Researcher: The target is a YHS domain-containing protein from Alphaproteobacteria: MNMFKTVVSAAFVSVGLATSALAAGVEINASSTGLALQGYDPVAYFTEGAPTKGDWQITTTYDDATYRFASKEHKELFEADPQAYLPAYGGYCAFGAAMGFKFDGDPSYWRIVDDKLYLNLSQSIQQRWEGDIPGFITQADGNWTNIALEDPAALLGQ

The starting binder is a nanobody: QVQLVESGGGLVQTGGSLRLSCAASGRTDDIIRVGWFRQAPGKEREFVSSIILLADLTFYANSVKGRFTISRDNAKNTVYLQMNSLKAEDTAVYYCAATVNPGPRGRDPSSYTYWGQGTQVTVSS

The predicted pose of the binder on its target:
């Protein structure tokens, strides 16, 4: 009987871990270990204007996702105001979100619009998105309220 | 508005191959997913394969996996179904379909907005 309660507690911990993995792998585009942005520095887009890999030793956890930074200064800037640097749509592809999907945003295909970071999954998708940035942002913003908590795989219709 | 036209059907012997084409015209930039469906006489329309165009993600019915390949040529607004190792059970009218809406029911014909007229595939021994 205590072993069933322990198993239920472990299952409850598993639900908690699934909830954390769900948050880190559902609303936020993150690896199975919780790494966001493939380890690219979210602050560097704003300060350096370029995709910059973060140092594995310079990190913070925010909303159960791990972010890496190229410098301690960038880490401090992020920690002071995460919302200033977080990518739109959890770091999923902005064009994909406009189409109702959660595909990985590629850190190399980025743009800042009105002080917000947007990622896309490829060069061709970035070019298509740039053909009507305000329209695709409006559509993605509308879709995001319905898909933010949906499992990316569930949106594929299988 | 989207229009779809299938081609490439015909008569082929068991073990043979055919390539079906689905040419799209109209507002093709709105297309999110293209699917292939088939309907044999006396049977319901069944899912064969689909592709999510944004990421080139492909899906297959278990009965065709390993034998059929869906692909696309974005420059021609055309989706292909390469059918290899054909069996008598593959005999059907094949339809391409497109949707402009996302959704979880990509295997369900009712989730697709636009349909082609169909092309007959007949596999004889």
């Amino acid at each position: 009987m205590n072993m069933f309660k322990t198993v239920v507690s472990a299952a409850f911990v598993s639900v908690g871990l699934a909830t954390s993995a769900l948050a880190a792998g559902v609303e936020i585009n993150a690896s199975s270990t919780g790494l966001a942005l493939q380890g690219y520095d979210p602050v560097a887009y704003f300060t350096e204007g370029a995709p910059t890999k973060g140092d594995w030793q310079i990190t913070t956890t925010y909303d159960d996702a791990t972010y890496r930074f190229a410098s301690k200064e960038h880490k401090e800037l992020f920690e002071a105001d995460p919302q200033a640097y977080l990518p739109a749509y959890g770091g999923y592809c902005a064009f994909g979100a406009a189409m109702g999907f959660k595909f990985d945003g590629d850190p190399s295909y980025w743009r800042i619009v009105d002080d917000k970071l947007y990622l896309n999954l490829s060069q061709s998708i970035q070019q298509r998105w740039e053909g009507d940035i305000p329209g695709f942002i409006t559509q993605a913003d509308g879709n995001w309220t319905n898909i933010a908590l949906e499992d990316p795989a569930a949106l594929l219709g299988q | 508005q989207v229009q779809l036209v299938e081609s490439g059907g015909g008569l082929v012997q068991t073990g043979g191959s055919l390539r079906l084409s689905c040419a799209a015209s109209g507002r093709t930039d709105d297309i999110i997913r293209v699917g292939w469906f088939r309907q044999a006489p006396g049977k319901e329309r069944e899912f064969v394969s689909s592709i999510i165009l944004l990421a080139d993600l492909t899906f297959y019915a278990n009965s065709v996996k390993g034998r059929f390949t869906i692909s696309r040529d974005n420059a021609k607004n055309t989706v292909y179904l390469q059918m290899n190792s054909l069996k008598a059970e593959d005999t059907a009218v094949y339809y391409c379909a497109a949707t402009v809406n996302p959704g979880p029911r990509g295997r369900d014909p009712s989730s697709y907005t636009y349909w082609g007229q169909g092309t007959q595939v007949t596999v004889s021994s």

Where do they meet?

Modeller: Numbering each chain sequentially, the binder's CDR2 covers a hydrophobic patch including target Phe95, Phe101, Phe103, Leu121 and Ile125. CDR1 lies near target Arg128, while CDR3 reaches target Met99 and the tail, Leu156 to Gln158. Every structure and binding outcome here is computed, with nothing measured. Each variant is compared with the reference, the best design so far.

Researcher: Take histidine in place of both Arg33 and Phe59, and alanine in place of Pro102. These touch target Leu156, Gln158 and Met99/Gly100, respectively. Is affinity predicted to rise or fall?

Modeller: It falls sharply, and no reliable pose emerges. Histidine lacks arginine's reach and alanine offers less surface than proline, so several contacts may weaken together.

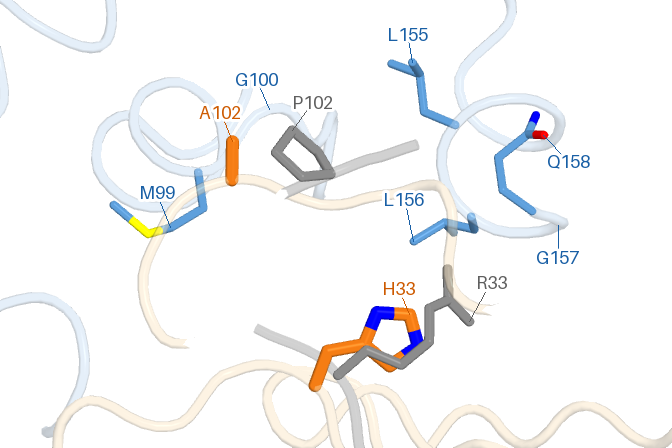
Ala102 and His33 near target Met99, Gly100 and Leu155 to Gln158, with old side chains gray, new ones orange and target residues blue. The close-ups each come from a single predicted structure, whose polar contacts are dashed; a bond that most other predictions lack is treated as absent in the text.

Researcher: Try isoleucine in place of Asp29, threonine for Arg33 and phenylalanine for Leu57. The first two hydrogen-bond to target Arg128 and Leu156; Leu57 meets target Phe103 and Leu156. True or false: predicted binding weakens.

Modeller: True, greatly, and the pose is uncertain. Threonine may be too short for Arg33's backbone bond, or phenylalanine too bulky.

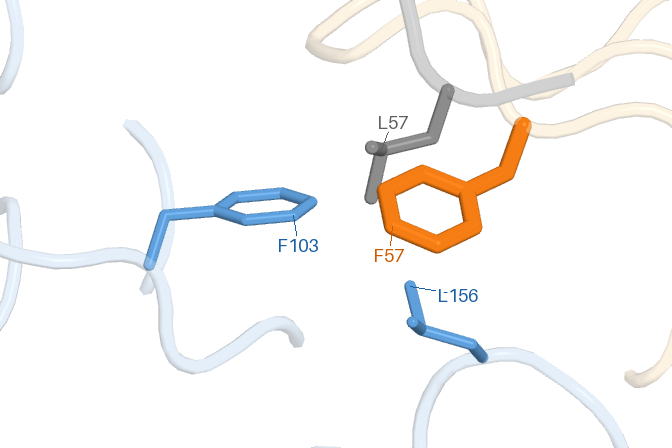
Phenylalanine replacing Leu57, beside target Phe103 and Leu156.

Researcher: Would predicted binding be better or worse with proline in place of Ile52 and valine for both Phe59 and Gly103? Ile52 rests against target Phe101 and Leu156, Phe59 meets Gln158, and Gly103 skims the tail.

Modeller: Far worse, with no dependable pose. Proline and the loss of glycine both restrict the backbone, which could distort the loops.

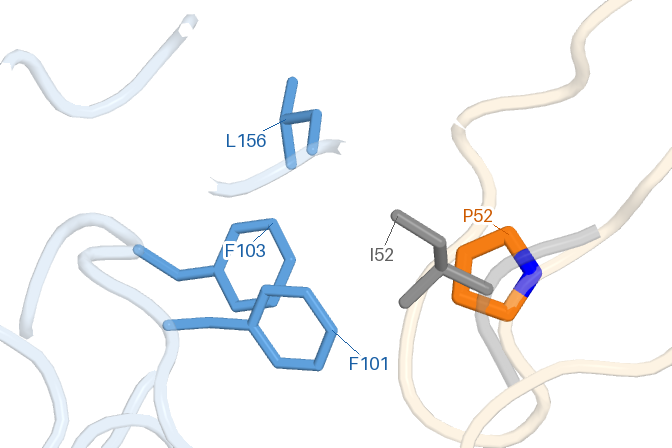
Proline replacing Ile52, overlaid on the reference pose near target Phe101, Phe103 and Leu156.

Researcher: What about serine in place of Asp29, whose backbone bonds to target Arg128, and lysine for Leu54, which nestles among target Phe95, Phe103, Leu121 and Ile125?

Modeller: Predicted affinity drops steeply, and the binder cannot be placed confidently. I suspect the lysine, since burying a charge among hydrophobic side chains is costly.

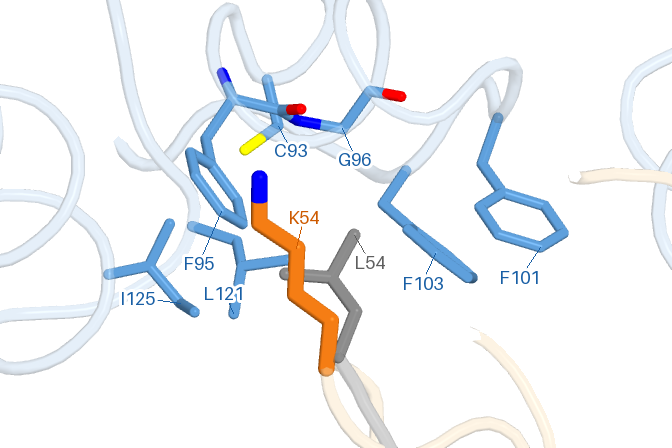
Lysine replacing Leu54, overlaid on the reference pose among target Phe95, Phe101, Phe103, Leu121 and Ile125.

Researcher: Consider proline in place of Arg33 and threonine for Gly106, which hydrogen-bond to the backbone of target Leu156 and Gly157. True or false: modelled binding declines.

Modeller: True, it binds less well, with no trustworthy pose. Proline cannot donate arginine's bond, and threonine may disfavor the shape glycine allows.

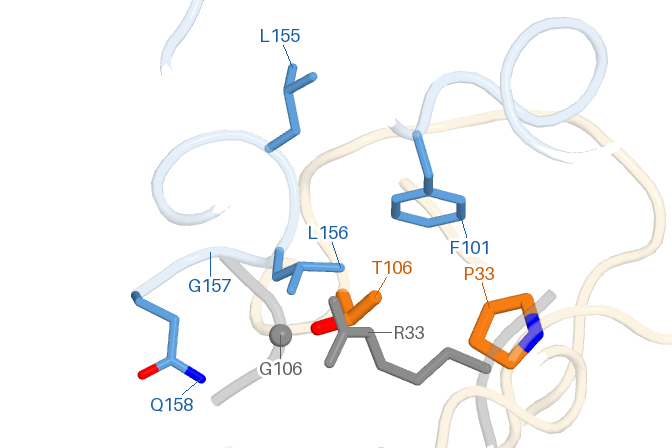
Thr106 and Pro33 near target Phe101 and Leu155 to Gln158.

Researcher: Is it predicted better or worse with valine in place of Ile52, arginine for Gly106 and lysine for Arg107? Ile52 touches target Phe101 and Leu156; the others bond to target Gly157 and Gln158.

Modeller: Much worse, without a settled pose. Two mutations are conservative, but arginine replacing glycine could crowd the tail.

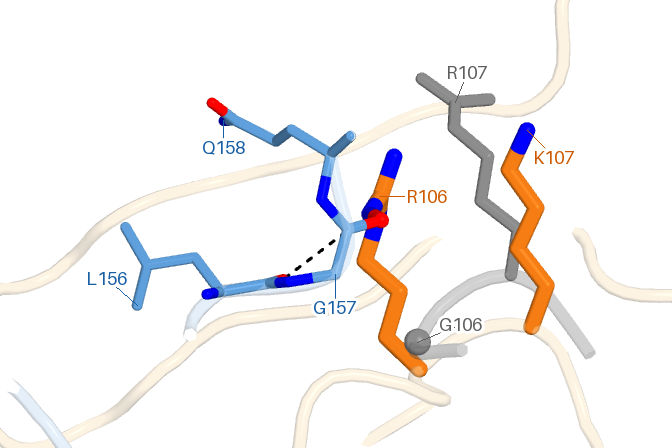
Arg106 and Lys107 beside target Leu156, Gly157 and Gln158.

Researcher: Does leucine in place of Phe59, with isoleucine for Arg105, gain or lose affinity? Phe59 lies against target Gln158, and Arg105 grazes Gly157.

Modeller: It is predicted to lose heavily, and its placement is unreliable. Gln158 may prefer a flat ring to lean on, though either mutation could be responsible.

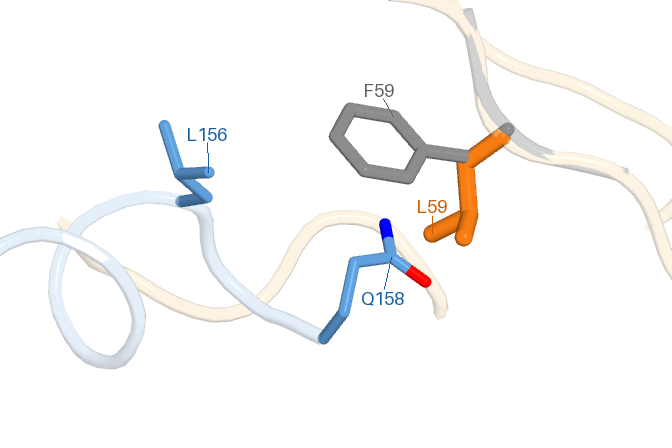
Leucine replacing Phe59, overlaid on the reference pose near target Leu156 and Gln158.

Researcher: Take tyrosine in place of Asp30, isoleucine for Ala55 and glycine for Arg107. Asp30 has no lasting contact, Ala55 touches target Phe103, and Arg107 bonds to target Gln158. True or false: predicted binding weakens.

Modeller: False, it is far better, and this becomes the reference. Tyr30 hydrogen-bonds to target Asp132 and leans on Phe136, while Ile55 keeps the Phe103 contact. Gly107 hardly reaches target Gln158, but binder Phe47 now meets it, and Arg33 switches from Leu156 to bond with Gly157 and Gln158. Asp29 loses its Arg128 bond. Tyrosine's ring and hydroxyl plausibly add an anchor, though the three mutations share the credit.

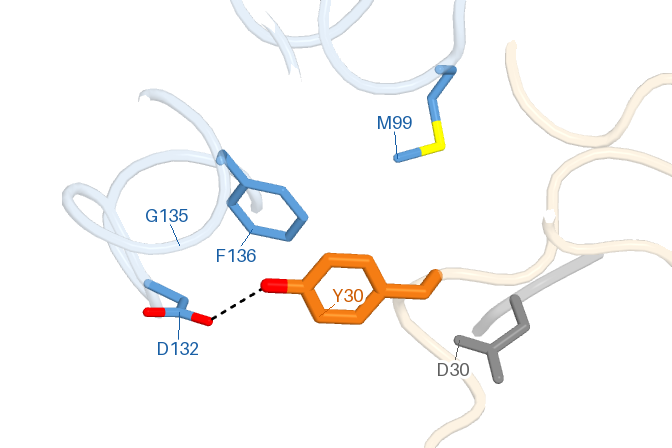
Tyrosine replacing Asp30, near target Met99, Asp132, Gly135 and Phe136.

Researcher: From there, would lysine in place of Leu54 and arginine for Gly107 be better or worse? Leu54 contacts target Phe95, Phe103 and Ile125; Gly107 only brushes Gln158.

Modeller: Far worse in the prediction, with no credible pose. The starting design accommodates Arg107, so the buried lysine is again the likelier cause.

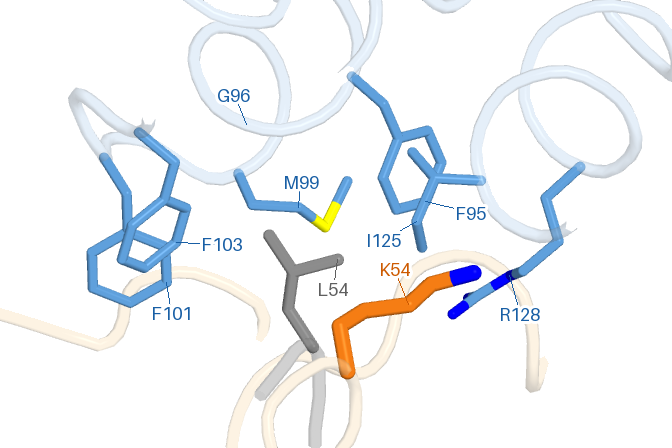
Lysine replacing Leu54, overlaid on the reference pose near target Phe95, Phe101, Phe103 and Ile125.

Researcher: How does affinity respond to isoleucine in place of both Leu57 and Pro104, and glycine for Phe59? Leu57 grazes target Leu156, Phe59 meets Gln158, and Pro104 touches Gly157 and bonds to Gln158's backbone.

Modeller: It is expected to fall a long way. Ile57 settles against target Leu156 and Tyr30 gains target Gln139, but Gly59 and Ile104 scarcely reach the tail. Losing the aromatic ring and backbone bond probably outweighs those gains.

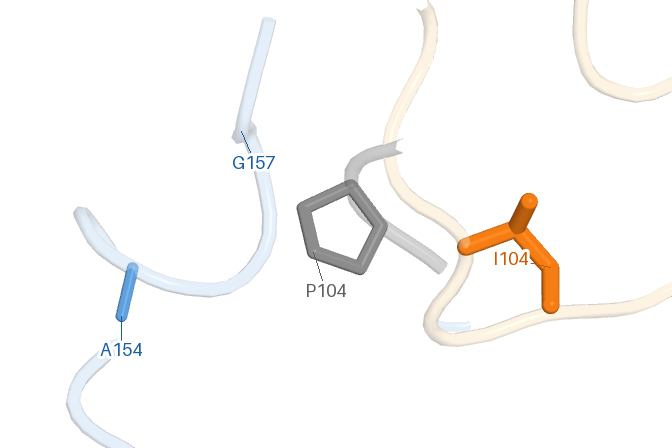
Isoleucine replacing Pro104, near target Ala154 and Gly157.

Researcher: Try isoleucine in place of Leu54, still against target Phe95, Phe103 and Ile125, and serine for Thr113, which has no stable contact. True or false: modelled binding declines.

Modeller: False, it improves, giving a new reference. Ile54 keeps those partners and adds target Phe101 and Leu121. Ser113 stays out of contact, so the likely explanation is that isoleucine's branching fits the patch more fully.

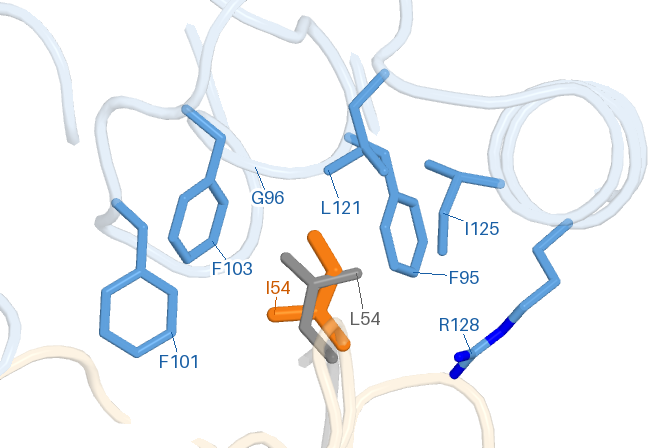
Isoleucine replacing Leu54, among target Phe95, Phe101, Phe103, Leu121 and Ile125.

Researcher: Better or worse with asparagine in place of Asp29 and methionine for Ile31? Asp29 skims target Phe95, Met99, Arg128 and Phe136; Ile31 skims Met99.

Modeller: Better, as predicted, so both carry forward. Asn29 rests against target Phe136, Met31 remains marginal, and Gly106 gains a backbone bond to target Gln158. A neutral amide may sit more easily than a carboxylate beside Phe136 and the acidic Asp132.

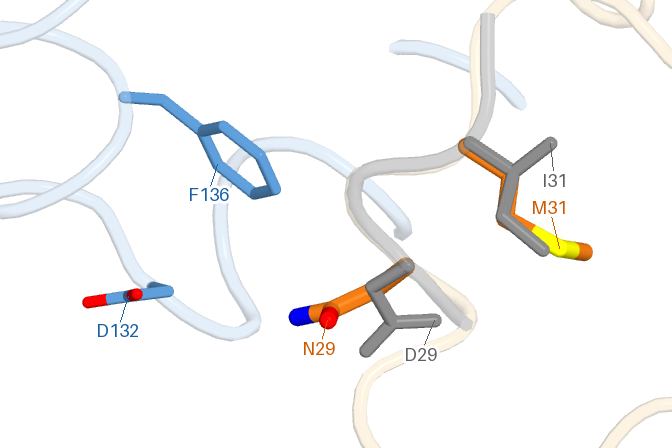
Asn29 and Met31, with target Asp132 and Phe136.

Researcher: Consider asparagine in place of Arg33, aspartate for Leu53 and tyrosine for Pro104. Arg33 and Pro104 both hold target Gly157 and Gln158, while Leu53 grazes target Arg128. Gain or loss?

Modeller: A large predicted loss. Asp53 forms a salt bridge with Arg128, but Asn33 disengages and Tyr104 only brushes the tail. Binder Phe47, Ser50 and Gly106 also lose Gln158, suggesting that the tail's contacts depend on one another.

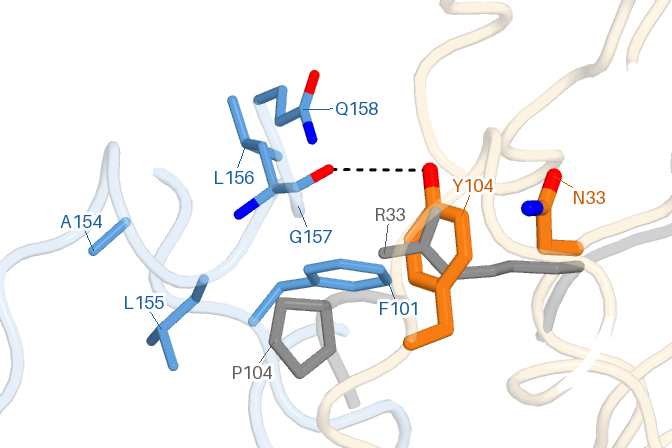
Tyr104 and Asn33 near target Phe101 and Ala154 to Gln158.

Researcher: Now isoleucine in place of Tyr30, aspartate for Leu53 and asparagine for Pro104. Tyr30 engages target Asp132, Phe136 and Gln139, Leu53 skims Arg128, and Pro104 holds the tail. True or false: predicted binding weakens.

Modeller: True, markedly. The salt bridge returns and Pro102 trades target Gly100 for Asn143, but Ile30 and Asn104 make no lasting contact. Asn29 loses target Phe136, and Arg33 its Gln158 bond. One charge pair apparently cannot replace two anchors.

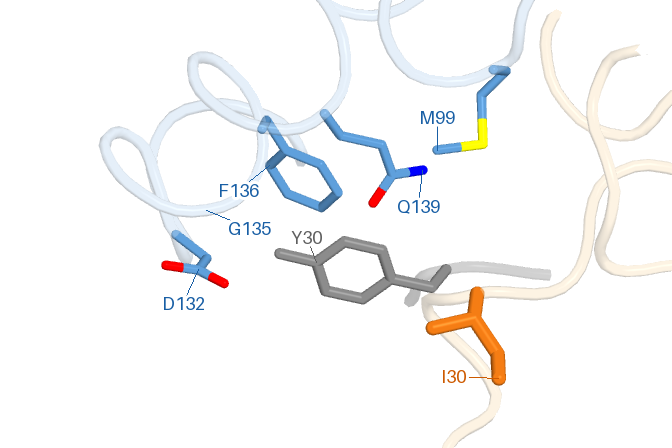
Isoleucine replacing Tyr30, near target Asp132, Phe136 and Gln139.

Researcher: Would aspartate in place of Asn29, which touches target Phe136, and isoleucine for Arg105, which brushes target Gly157 and Gln158, be better or worse?

Modeller: Worse, according to the prediction. Asp29 only grazes Phe136. Ile105 meets Gln158, but Pro104 and Gly106 lose their backbone bonds to it, and Pro104 leaves Gly157. Either the restored charge or a shifted CDR3 could explain it.

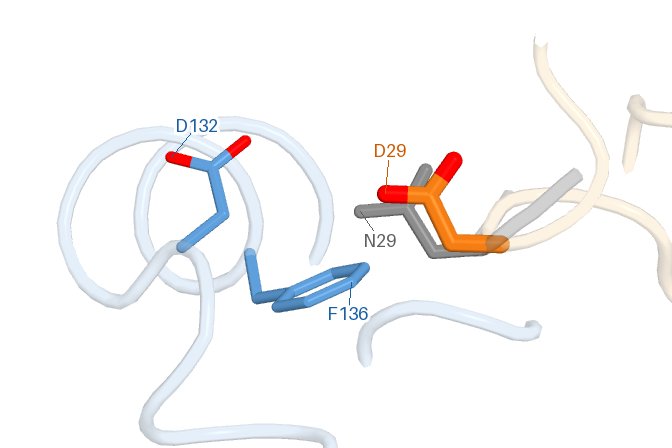
Aspartate replacing Asn29, beside target Asp132 and Phe136.

Researcher: Is affinity gained or lost with aspartate in place of Tyr30 and valine for Ile52? The former engages target Asp132, Phe136 and Gln139, the latter Phe101 and Leu156.

Modeller: Predicted affinity drops substantially. Asp30 finds no steady partner and may be repelled by Asp132, while the shorter Val52 keeps only Phe101. Binder Arg33 and Phe59 pick up Leu156, but Asn29, Pro104 and Gly106 each lose a contact.

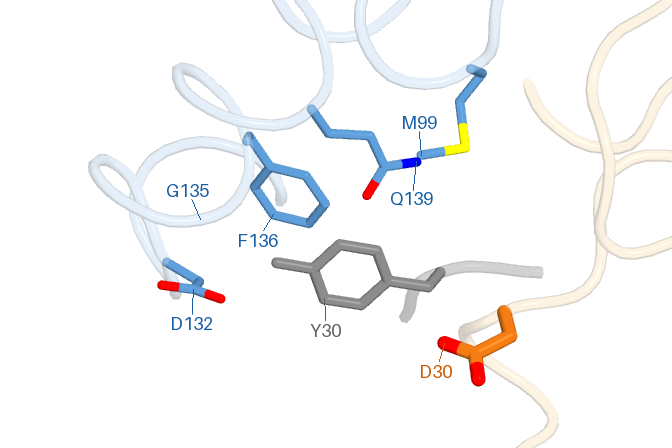
Aspartate replacing Tyr30, near target Asp132, Phe136 and Gln139.

Researcher: Take isoleucine in place of Tyr30, alanine for Ser50 and tyrosine for Phe59. Tyr30 bonds to target Asp132, Ser50 bonds to target Gln158, and Phe59 flanks Gln158. True or false: modelled binding declines.

Modeller: True, severely, with no convincing pose. Two hydrogen-bonding hydroxyls disappear, which may be enough, so Tyr59 cannot be judged separately.

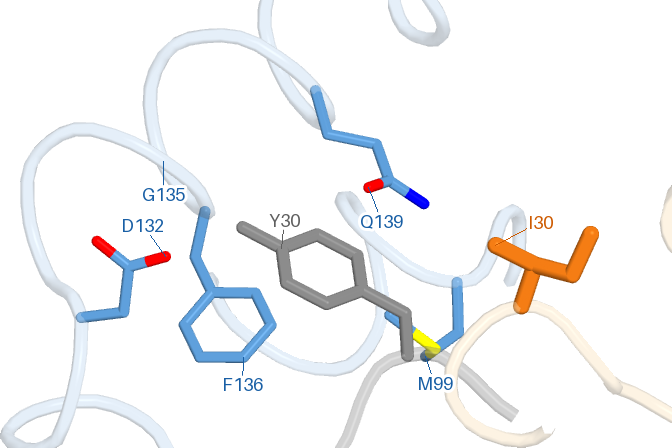
Isoleucine replacing Tyr30, beside target Met99, Asp132, Phe136 and Gln139.

Researcher: And isoleucine in place of Tyr30, that partner of target Asp132 and Phe136, with asparagine for Gly106, whose backbone bonds to target Gln158? Better or worse?

Modeller: Far worse, by prediction. Asn106 bonds to target Gly157, but Arg33 trades Gly157 and Gln158 for Leu156. Ile30 is out of contact and Asn29 loses Phe136. Hydrophobicity alone seems insufficient at position 30, although tyrosine is never replaced on its own.

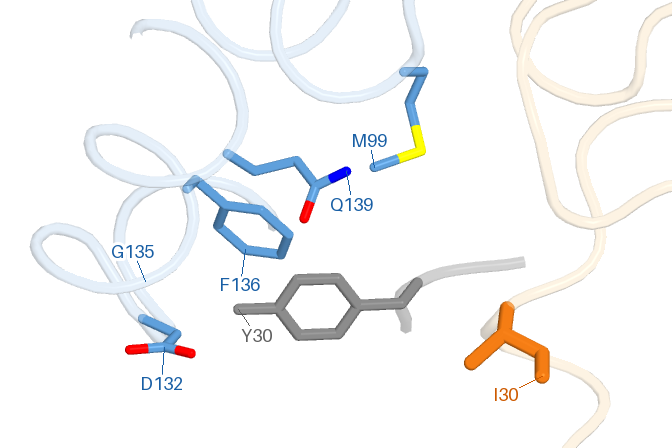
Isoleucine replacing Tyr30, with target Asp132, Gly135, Phe136 and Gln139.

Researcher: Which design is best overall?

Modeller: The one with Asn29, Tyr30, Met31, Ile54, Ile55, Gly107 and Ser113. It is predicted to bind far better than the start, with a confident interface: QVQLVESGGGLVQTGGSLRLSCAASGRTNYMIRVGWFRQAPGKEREFVSSIILIIDLTFYANSVKGRFTISRDNAKNTVYLQMNSLKAEDTAVYYCAATVNPGPRGGDPSSYSYWGQGTQVTVSS

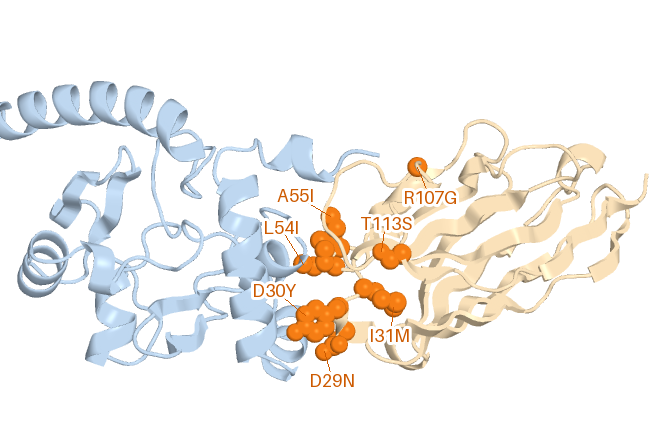
The final complex, with the target pale blue, the binder pale orange and side chains differing from the start as orange spheres.

Researcher: What does this target want from a binder?

Modeller: The predictions favor three anchors. The patch around target Phe95, Phe101 and Phe103 takes branched hydrophobic side chains, binder Ile52, Ile54 and Ile55. Target Asp132, Phe136 and Gln139 suit an aromatic hydrogen-bond donor, Tyr30, beside a neutral Asn29. The tail favors hydrogen bonds from binder Arg33 and Ser50, the rings of Phe47 and Phe59, and backbone bonds from Pro104 and Gly106.

They disfavor lysine at binder position 54, replacing Tyr30, Arg33 or Phe59, and disturbing Pro104 or Gly106, even when a salt bridge is gained elsewhere. Because these mutations come in groups, the recurring patterns deserve more trust than any single attribution.